Scientist: The target is a methyltransferase type 11 domain-containing protein from Candidatus Acetothermia bacterium: MSYYGRASARLYSLLIDPLLRKLRERITSLCIAEGVTAALDIACATGAQCRSLHSAGIRSTGIDLAPEMIAAARRISPPEIEYLIGSALELPFPDGTFPGAILSLCLHEHPFIEQDRMVAEAVRVTRPGGAVIVAEYSPPRRPRPEWWLINAIERVAGKEHFRNFRKFVRAGGIVRFEPLLPSIGRRVPIFGGGVTILVARVPKRAA

The starting nanobody, numbered sequentially rather than by an antibody scheme, is: DVQLVESGGGLVQPGGSLRLSCAASESNFSRYFMAWYRQGPGEQRELVAVISSDGITFYADSVKGRFTISRDNAKNMVYLLMSNLRPEDTAVYYCNRPNRGPWGQGTQVTVSS

Co-folded model of the target and the binder:
Amino acid sequence: MSYYGRASARLYSLLIDPLLRKLRERITSLCIAEGVTAALDIACATGAQCRSLHSAGIRSTGIDLAPEMIAAARRISPPEIEYLIGSALELPFPDGTFPGAILSLCLHEHPFIEQDRMVAEAVRVTRPGGAVIVAEYSPPRRPRPEWWLINAIERVAGKEHFRNFRKFVRAGGIVRFEPLLPSIGRRVPIFGGGVTILVARVPKRAA
Amino acid sequence: DVQLVESGGGLVQPGGSLRLSCAASESNFSRYFMAWYRQGPGEQRELVAVISSDGITFYADSVKGRFTISRDNAKNMVYLLMSNLRPEDTAVYYCNRPNRGPWGQGTQVTVSS
């Protein structure tokens, strides 16, 4: 975890894990609603999203660049969940491999050109008719208490993390990805609108 | 082996309310997402509501604001409180874990004037 010290990483986990649990379970419910039976979680960290999917009967695969995160994910996850070390900038899967692909709160930590490439890769590995799910910060028109809590949490996460967060938010947050996604069928606000989940559907082949 | 028994259906007038119940026999019930589905005449089974192990809920757009899913992990029960029922809510309602067969018998809900 090159962006956090060990003390900062522990504090970050304690402060935001209950919020992340709500987000993870909402994403899983959306996968159920979209008929997703298997999904890739991109930048999966220690596999919490993958475990949520697994508890809903969805076959899950996680990928993360950090070997330490993948090692932890394997230790604490059921053996049915597959974990790989790899880059979200060049996913090691053929086109159309997964019924669903998830990018949750991972894009804002990257330069904009990398964010665009990560979204393109998520779309590429999702099968025709499949779902791409993106969850990211969305600055609300009228700030609510949840938004200020998000700001406080991101500030505590460290200087570089907060700078990337602020830069991402100034650029419009999740709205920046809408032109990069195929047909968006759902826009689901959470945490008072401070985070939005986009559910996009990859087109089926033309008849 | 898990058995799921749905109950509480019946005939109701438009605008009425019903509470459906689902009894599960599984000892690890509290670890799983649970869902209500429905199937109208000649239609495919569709998702109605989902509840996570921690009680986080999701609803189909057609029922949002009218239906409430809940669970009682101590009793291994899932509930669906249906309010402001409409004729298009007429269906057999099923409770299950997502992405799991086989299905139970379901419980019939009929909304007619």
């Amino acid at each position: 975890m090159s962006y956090y010290g060990r003390a900062s990483a522990r504090l970050y986990s304690l402060l935001i894990d209950p919020l992340l649990r709500k987000l993870r379970e909402r994403i899983t419910s959306l996968c159920i609603a979209e008929g997703v039976t298997a999904a890739l979680d991109i930048a999966c960290a220690t596999g919490a999203q993958c475990r949520s999917l697994h508890s809903a009967g969805i076959r899950s695969t996680g990928i993360d660049l950090a070997p330490e995160m993948i090692a932890a994910a394997r230790r604490i996850s059921p053996p049915e969940i597959e974990y790989l070390i790899g880059s979200a900038l060049e996913l090691p899967f053929p086109d159309g491999t997964f019924p669903g692909a998830i990018l949750s709160l991972c894009l804002h930590e990257h330069p904009f050109i990398e964010q665009d490439r990560m979204v393109a890769e998520a779309v590429r590995v999702t099968r025709p008719g499949g779902a791409v799910i993106v969850a990211e910060y969305s600055p609300p028109r009228r700030p609510r208490p949840e938004w200020w809590l998000i700001n406080a949490i991101e500030r505590v996460a460290g200087k570089e993390h907060f700078r990337n967060f602020r830069k991402f938010v100034r650029a419009g947050g999740i709205v920046r990805f809408e032109p990069l996604l195929p047909s968006i069928g759902r826009r689901v606000p959470i945490f008072g609108g401070g985070v939005t989940i986009l559910v996009a559907r990859v087109p089926k082949r033309a008849a | 082996d898990v058995q799921l028994v749905e109950s509480g259906g019946g005939l109701v007038q438009p605008g009425g309310s019903l509470r459906l119940s689902c009894a599960a026999s599984e000892s690890n019930f509290s670890r799983y997402f649970m869902a209500w589905y429905r199937q109208g005449p000649g239609e495919q089974r569709e998702l109605v509501a989902v509840i996570s192990s921690d009680g986080i809920t999701f609803y189909a757009d057609s029922v949002k604001g009218r239906f409430t899913i809940s669970r009682d992990n101590a009793k291994n029960m899932v509930y669906l409180l249906m309010s402001n029922l409409r004729p298009e809510d007429t269906a057999v309602y099923y409770c299950n874990r997502p992405n799991r067969g086989p299905w139970g018998q379901g419980t019939q809900v009929t909304v007619s004037s």

Where do they meet?

Colleague: On a mostly helical target surface that includes Glu25, Thr28, Ser29, Ile32, Ala33, Ser55 and Ala56, bordered by loops. All structures and binding outcomes here are computed, not measured. Each round is compared with the parent sequence, the best design so far.

Scientist: What happens with binder substitutions p.Phe33Tyr in CDR1 and p.Ser52Thr in CDR2?

Colleague: Predicted binding is much weaker. Phe33 rests against target Glu25, Thr28, Ile32, Ser55 and Ala56, while binder Ser52 hydrogen-bonds to Glu25. The added hydroxyl or methyl might crowd these contacts, but the variant has no reliable placement to inspect.

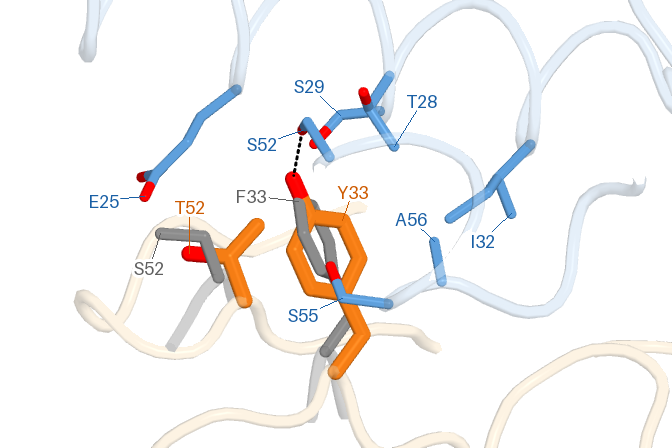
Binder p.Phe33Tyr and p.Ser52Thr near target Glu25, Thr28 and Ile32, with old side chains gray, new ones orange and target residues blue. The close-ups each come from a single predicted structure, whose polar contacts are dashed; only those that persist from model to model count as bonds in the text.

Scientist: And p.Tyr32Asn with p.Phe33Val, both in CDR1?

Colleague: The pair gives far weaker predicted binding, with no dependable pose. Binder Tyr32 only grazes target Ser55, so losing the broad Phe33 ring is the likelier cause, though the two aren't separated.

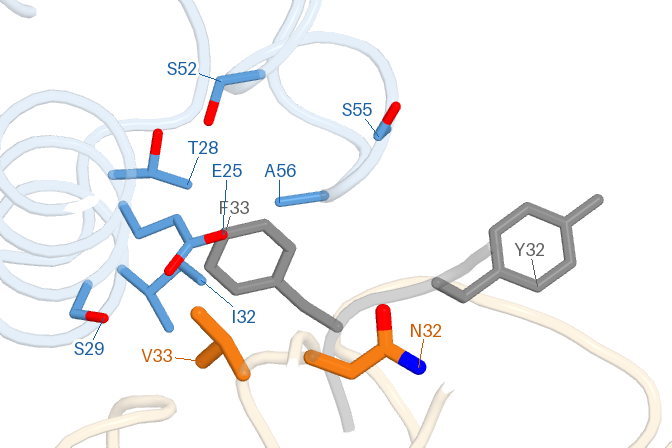
Binder p.Tyr32Asn and p.Phe33Val near target Thr28, Ile32 and Ser55.

Scientist: What about p.Phe33Tyr with p.Asn99Arg in CDR3?

Colleague: Binding is predicted to be much weaker, and the docking is uncertain. Binder Asn99 lightly touches the target loops around Thr37 and Gly57, where a long, charged arginine may fit poorly.

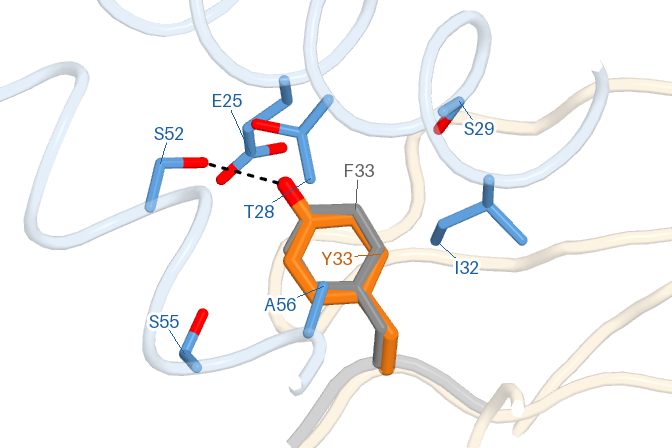
Binder p.Phe33Tyr near target Glu25, Thr28 and Ile32.

Scientist: How does p.Phe33Asn with p.Ser53Arg in CDR2 fare?

Colleague: Predicted binding is far weaker. Binder Ser53 skims target Glu25, so arginine could in principle pair with it, but no convincing complex emerges. Asparagine also gives up the ring's nonpolar surface.

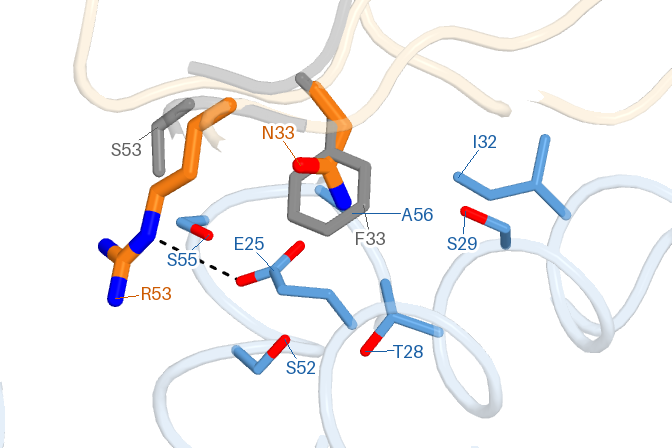
Binder p.Phe33Asn and p.Ser53Arg near target Glu25, Thr28 and Ile32.

Scientist: And p.Phe33Leu with p.Asn99Arg?

Colleague: This gives much weaker predicted binding, without a trustworthy pose. Leucine stays hydrophobic but lacks phenylalanine's flat face. Arg99 comes along too, so this doesn't establish that the ring is required.

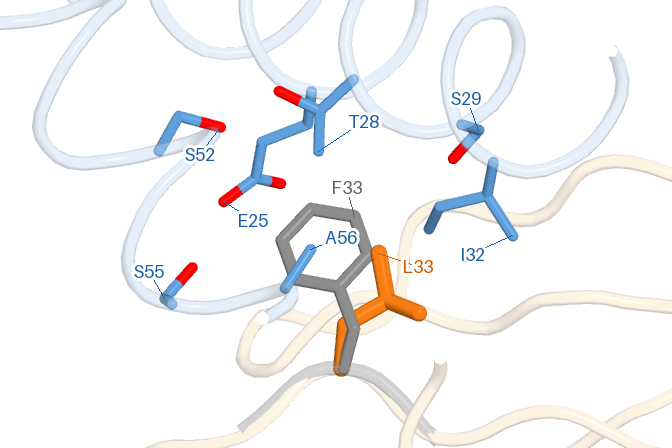
Binder p.Phe33Leu, overlaid on the parent's pose, near target Thr28, Ile32 and Ala56.

Scientist: What does p.Phe33Tyr do alongside p.Phe58Gly in CDR2?

Colleague: The prediction is for far weaker binding, and the placement is unresolved. Binder Phe58 covers target Ser29, Leu30 and Ala33. Glycine has no side chain to cover them, which plausibly contributes.

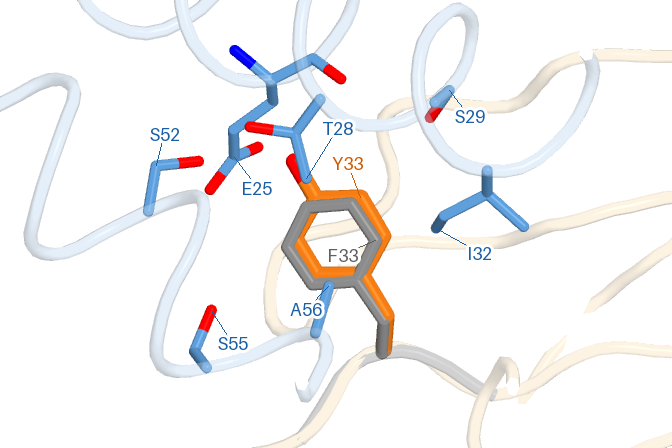
Binder p.Phe33Tyr, overlaid on the parent's pose, near target Thr28, Ile32 and Ser55.

Scientist: And p.Ser52Ala with p.Asn99Asp?

Colleague: Predicted binding becomes much weaker, with no reliable pose. Alanine cannot make binder Ser52's hydrogen bond to target Glu25, and aspartate brings a charge toward uncharged target loop residues. Either could be costly. The starting design remains the parent sequence.

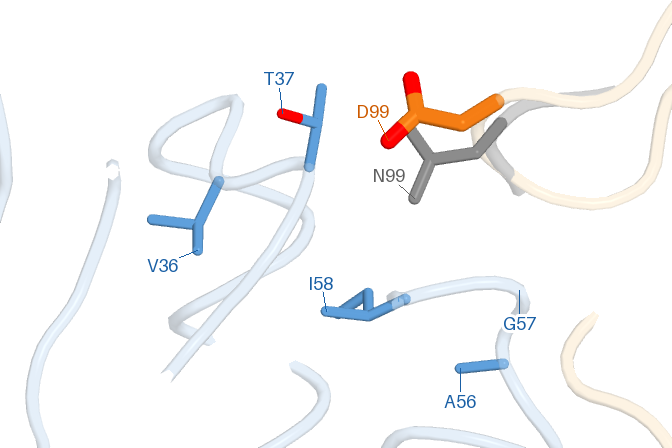
Binder p.Asn99Asp near target Val36, Thr37 and Gly57.

Scientist: What about p.Phe33Tyr with p.Asp54Ser in CDR2?

Colleague: Predicted binding is stronger, and this becomes the parent sequence. Binder Asp54 forms a salt bridge with target Arg21 but sits close to the equally negative Glu25. Ser54 gives up the bridge and hydrogen-bonds to Glu25 instead. Tyr33 keeps packing against target Thr28, Ile32, Ser55 and Ala56, and adds a hydrogen bond to target Ser52 and a backbone-to-backbone one with Ser55.

Relieving the repulsion may outweigh the lost bridge. Tyrosine's earlier setbacks could reflect its partner substitutions or the presence of Asp54, so neither change earns sole credit.

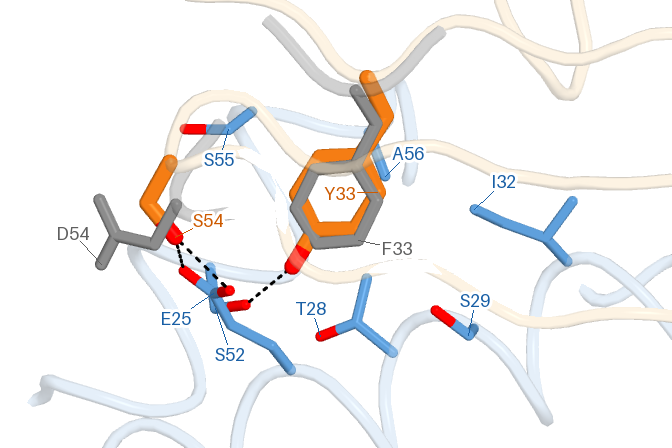
Binder p.Phe33Tyr and p.Asp54Ser near target Glu25, Ser52 and Ser55.

Scientist: And p.Arg100His with p.Gly101Lys in CDR3?

Colleague: Together they give stronger predicted binding, and both join the parent sequence. Neither position touches the target consistently, before or after. Binder Ser52 gains packing against target Glu25, perhaps through a small shift, but the contacts don't really explain the result.

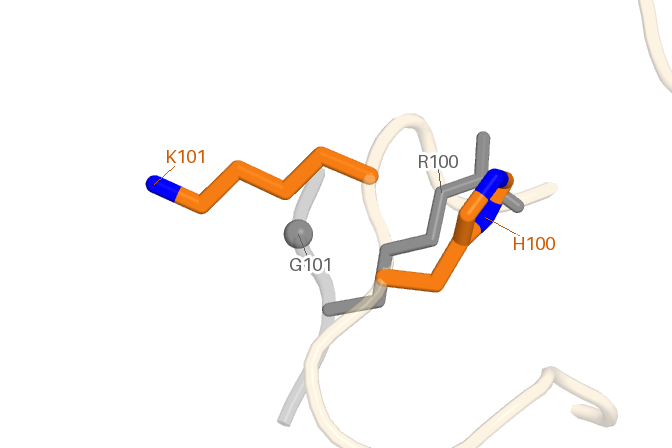
Binder p.Arg100His and p.Gly101Lys, with no target residue close enough to draw.

Scientist: What follows from p.Tyr32Met with p.Ser54Pro?

Colleague: Much weaker binding is predicted, and no credible pose remains. Proline removes the hydroxyl that binder Ser54 offers target Glu25 and has no backbone NH to donate instead. Losing Tyr32's ring, despite its slight contact, may matter too.

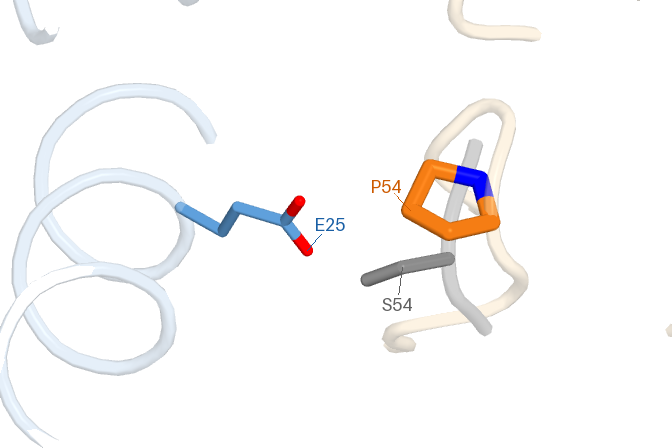
Binder p.Ser54Pro near target Glu25.

Scientist: And p.Phe58Glu with p.Pro98Ala in CDR3?

Colleague: Predicted binding is far weaker, with the complex left uncertain. Glutamate would put a charge where binder Phe58 covers target Leu30 and Ala33, while alanine trims Pro98, which leans on target Ile32. Both probably erode hydrophobic packing.

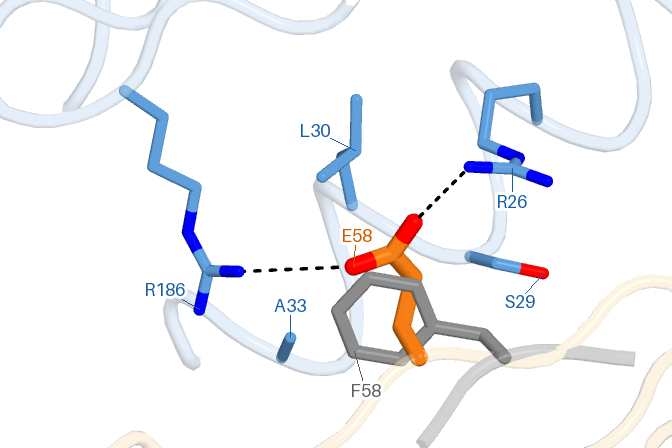
Binder p.Phe58Glu near target Arg26, Ser29, Leu30 and Ala33.

Scientist: How about p.Ser52Gly with p.Ser54Gly?

Colleague: Binding is predicted to be weaker. Both binder serines hydrogen-bond to target Glu25. Gly52 merely brushes it, although Gly54 keeps a hydrogen bond through its backbone. That partial replacement may explain why the loss is milder than the earlier ones.

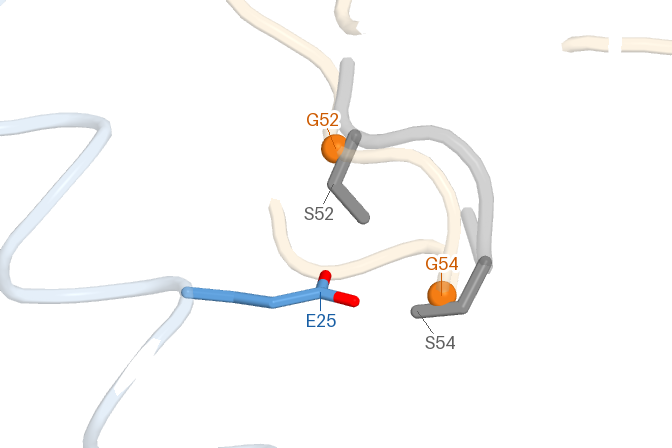
Binder p.Ser52Gly and p.Ser54Gly near target Glu25.

Scientist: And p.Tyr33Ser with p.Asn99Tyr?

Colleague: The result is much weaker predicted binding and no dependable placement. Serine keeps a hydroxyl but lacks the reach and surface of binder Tyr33, which spans target Thr28, Ile32 and Ala56. A bulky Tyr99 might also crowd the target loops.

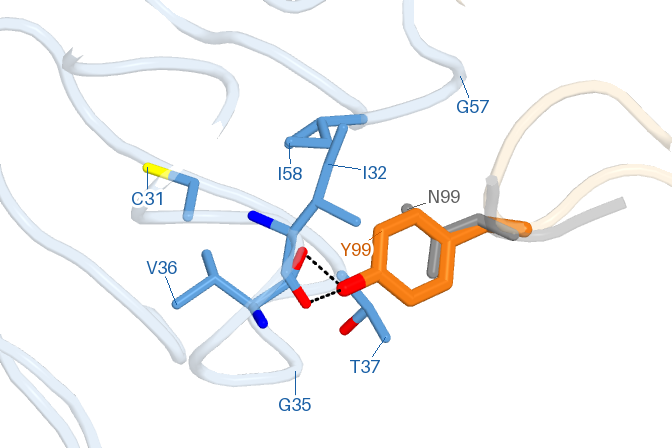
Binder p.Asn99Tyr near target Val36, Thr37 and Gly57.

Scientist: What does p.Ile56Gly in CDR2 do?

Colleague: It makes predicted binding stronger and enters the parent sequence. Binder Ile56 packs against target Lys22 and Glu25, whereas Gly56 hardly reaches Glu25. This lone substitution earns the credit despite losing contacts. Perhaps a hydrophobic branch suits those charged neighbours poorly, or glycine lets the loop settle.

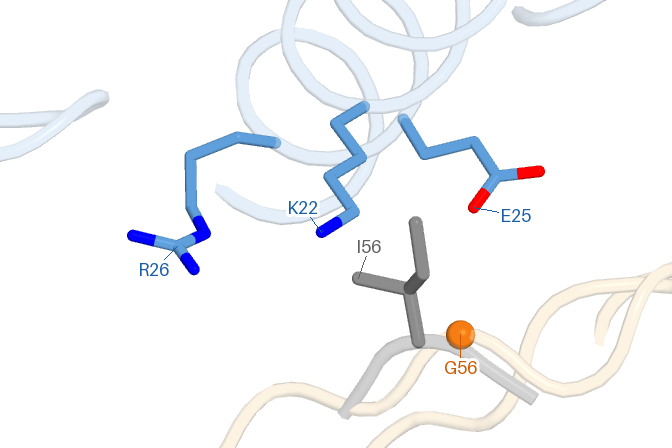
Binder p.Ile56Gly near target Lys22, Glu25 and Arg26.

Scientist: And p.Tyr32Arg with p.Gly56Pro?

Colleague: Predicted binding is much weaker. Binder position 32 still just grazes target Ser55, and position 56 target Glu25, so contacts don't account for it. Proline may restrict CDR2, or Tyr32 may support CDR1's shape.

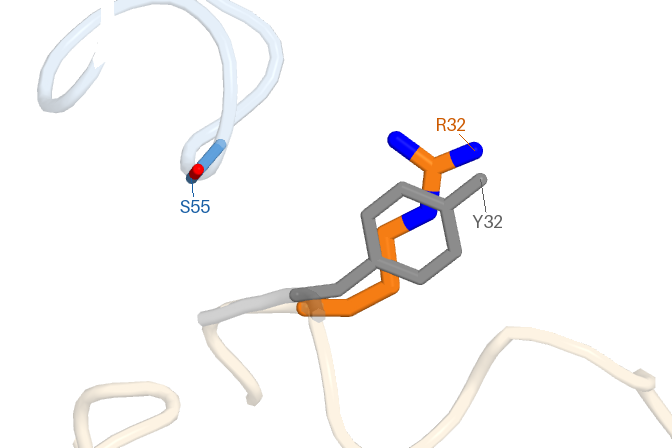
Binder p.Tyr32Arg near target Ser55.

Scientist: Which design comes out best overall?

Colleague: The one carrying p.Phe33Tyr, p.Asp54Ser, p.Ile56Gly, p.Arg100His and p.Gly101Lys. Its predicted binding is much stronger than the starting design's, though the modelled interface is only moderately certain. Its sequence is: DVQLVESGGGLVQPGGSLRLSCAASESNFSRYYMAWYRQGPGEQRELVAVISSSGGTFYADSVKGRFTISRDNAKNMVYLLMSNLRPEDTAVYYCNRPNHKPWGQGTQVTVSS

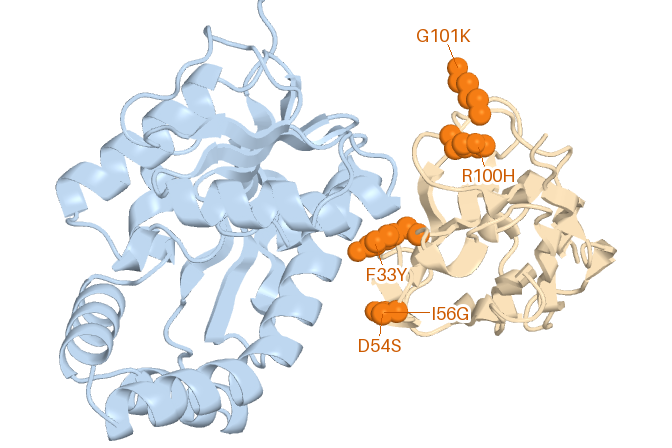
The whole final complex, with the target pale blue, the binder pale orange and side chains that differ from the start as orange spheres.

Scientist: So what does this target want from a binder?

Colleague: The predictions favor aromatic cover for its helices: binder Tyr33 against target Thr28, Ser55 and Ala56, hydrogen-bonding to target Ser52, and binder Phe58 across target Arg26, Ser29, Leu30 and Ala33. Nonpolar binder Leu47, Val50 and Pro98 gather around target Ile32.

Around target Glu25 they favor small hydrogen-bond donors, binder Ser52 and Ser54, with glycine at binder position 56. They also favor keeping binder Asn99, which in the best design packs on target Thr37 and hydrogen-bonds to the backbone of target Gly57.

On the binder, they argue against a negative charge beside target Glu25, losing the rings at 32, 33 or 58, proline at 54 or 56, and bulk or charge at 99. Those cautions come from paired substitutions, so each is tentative.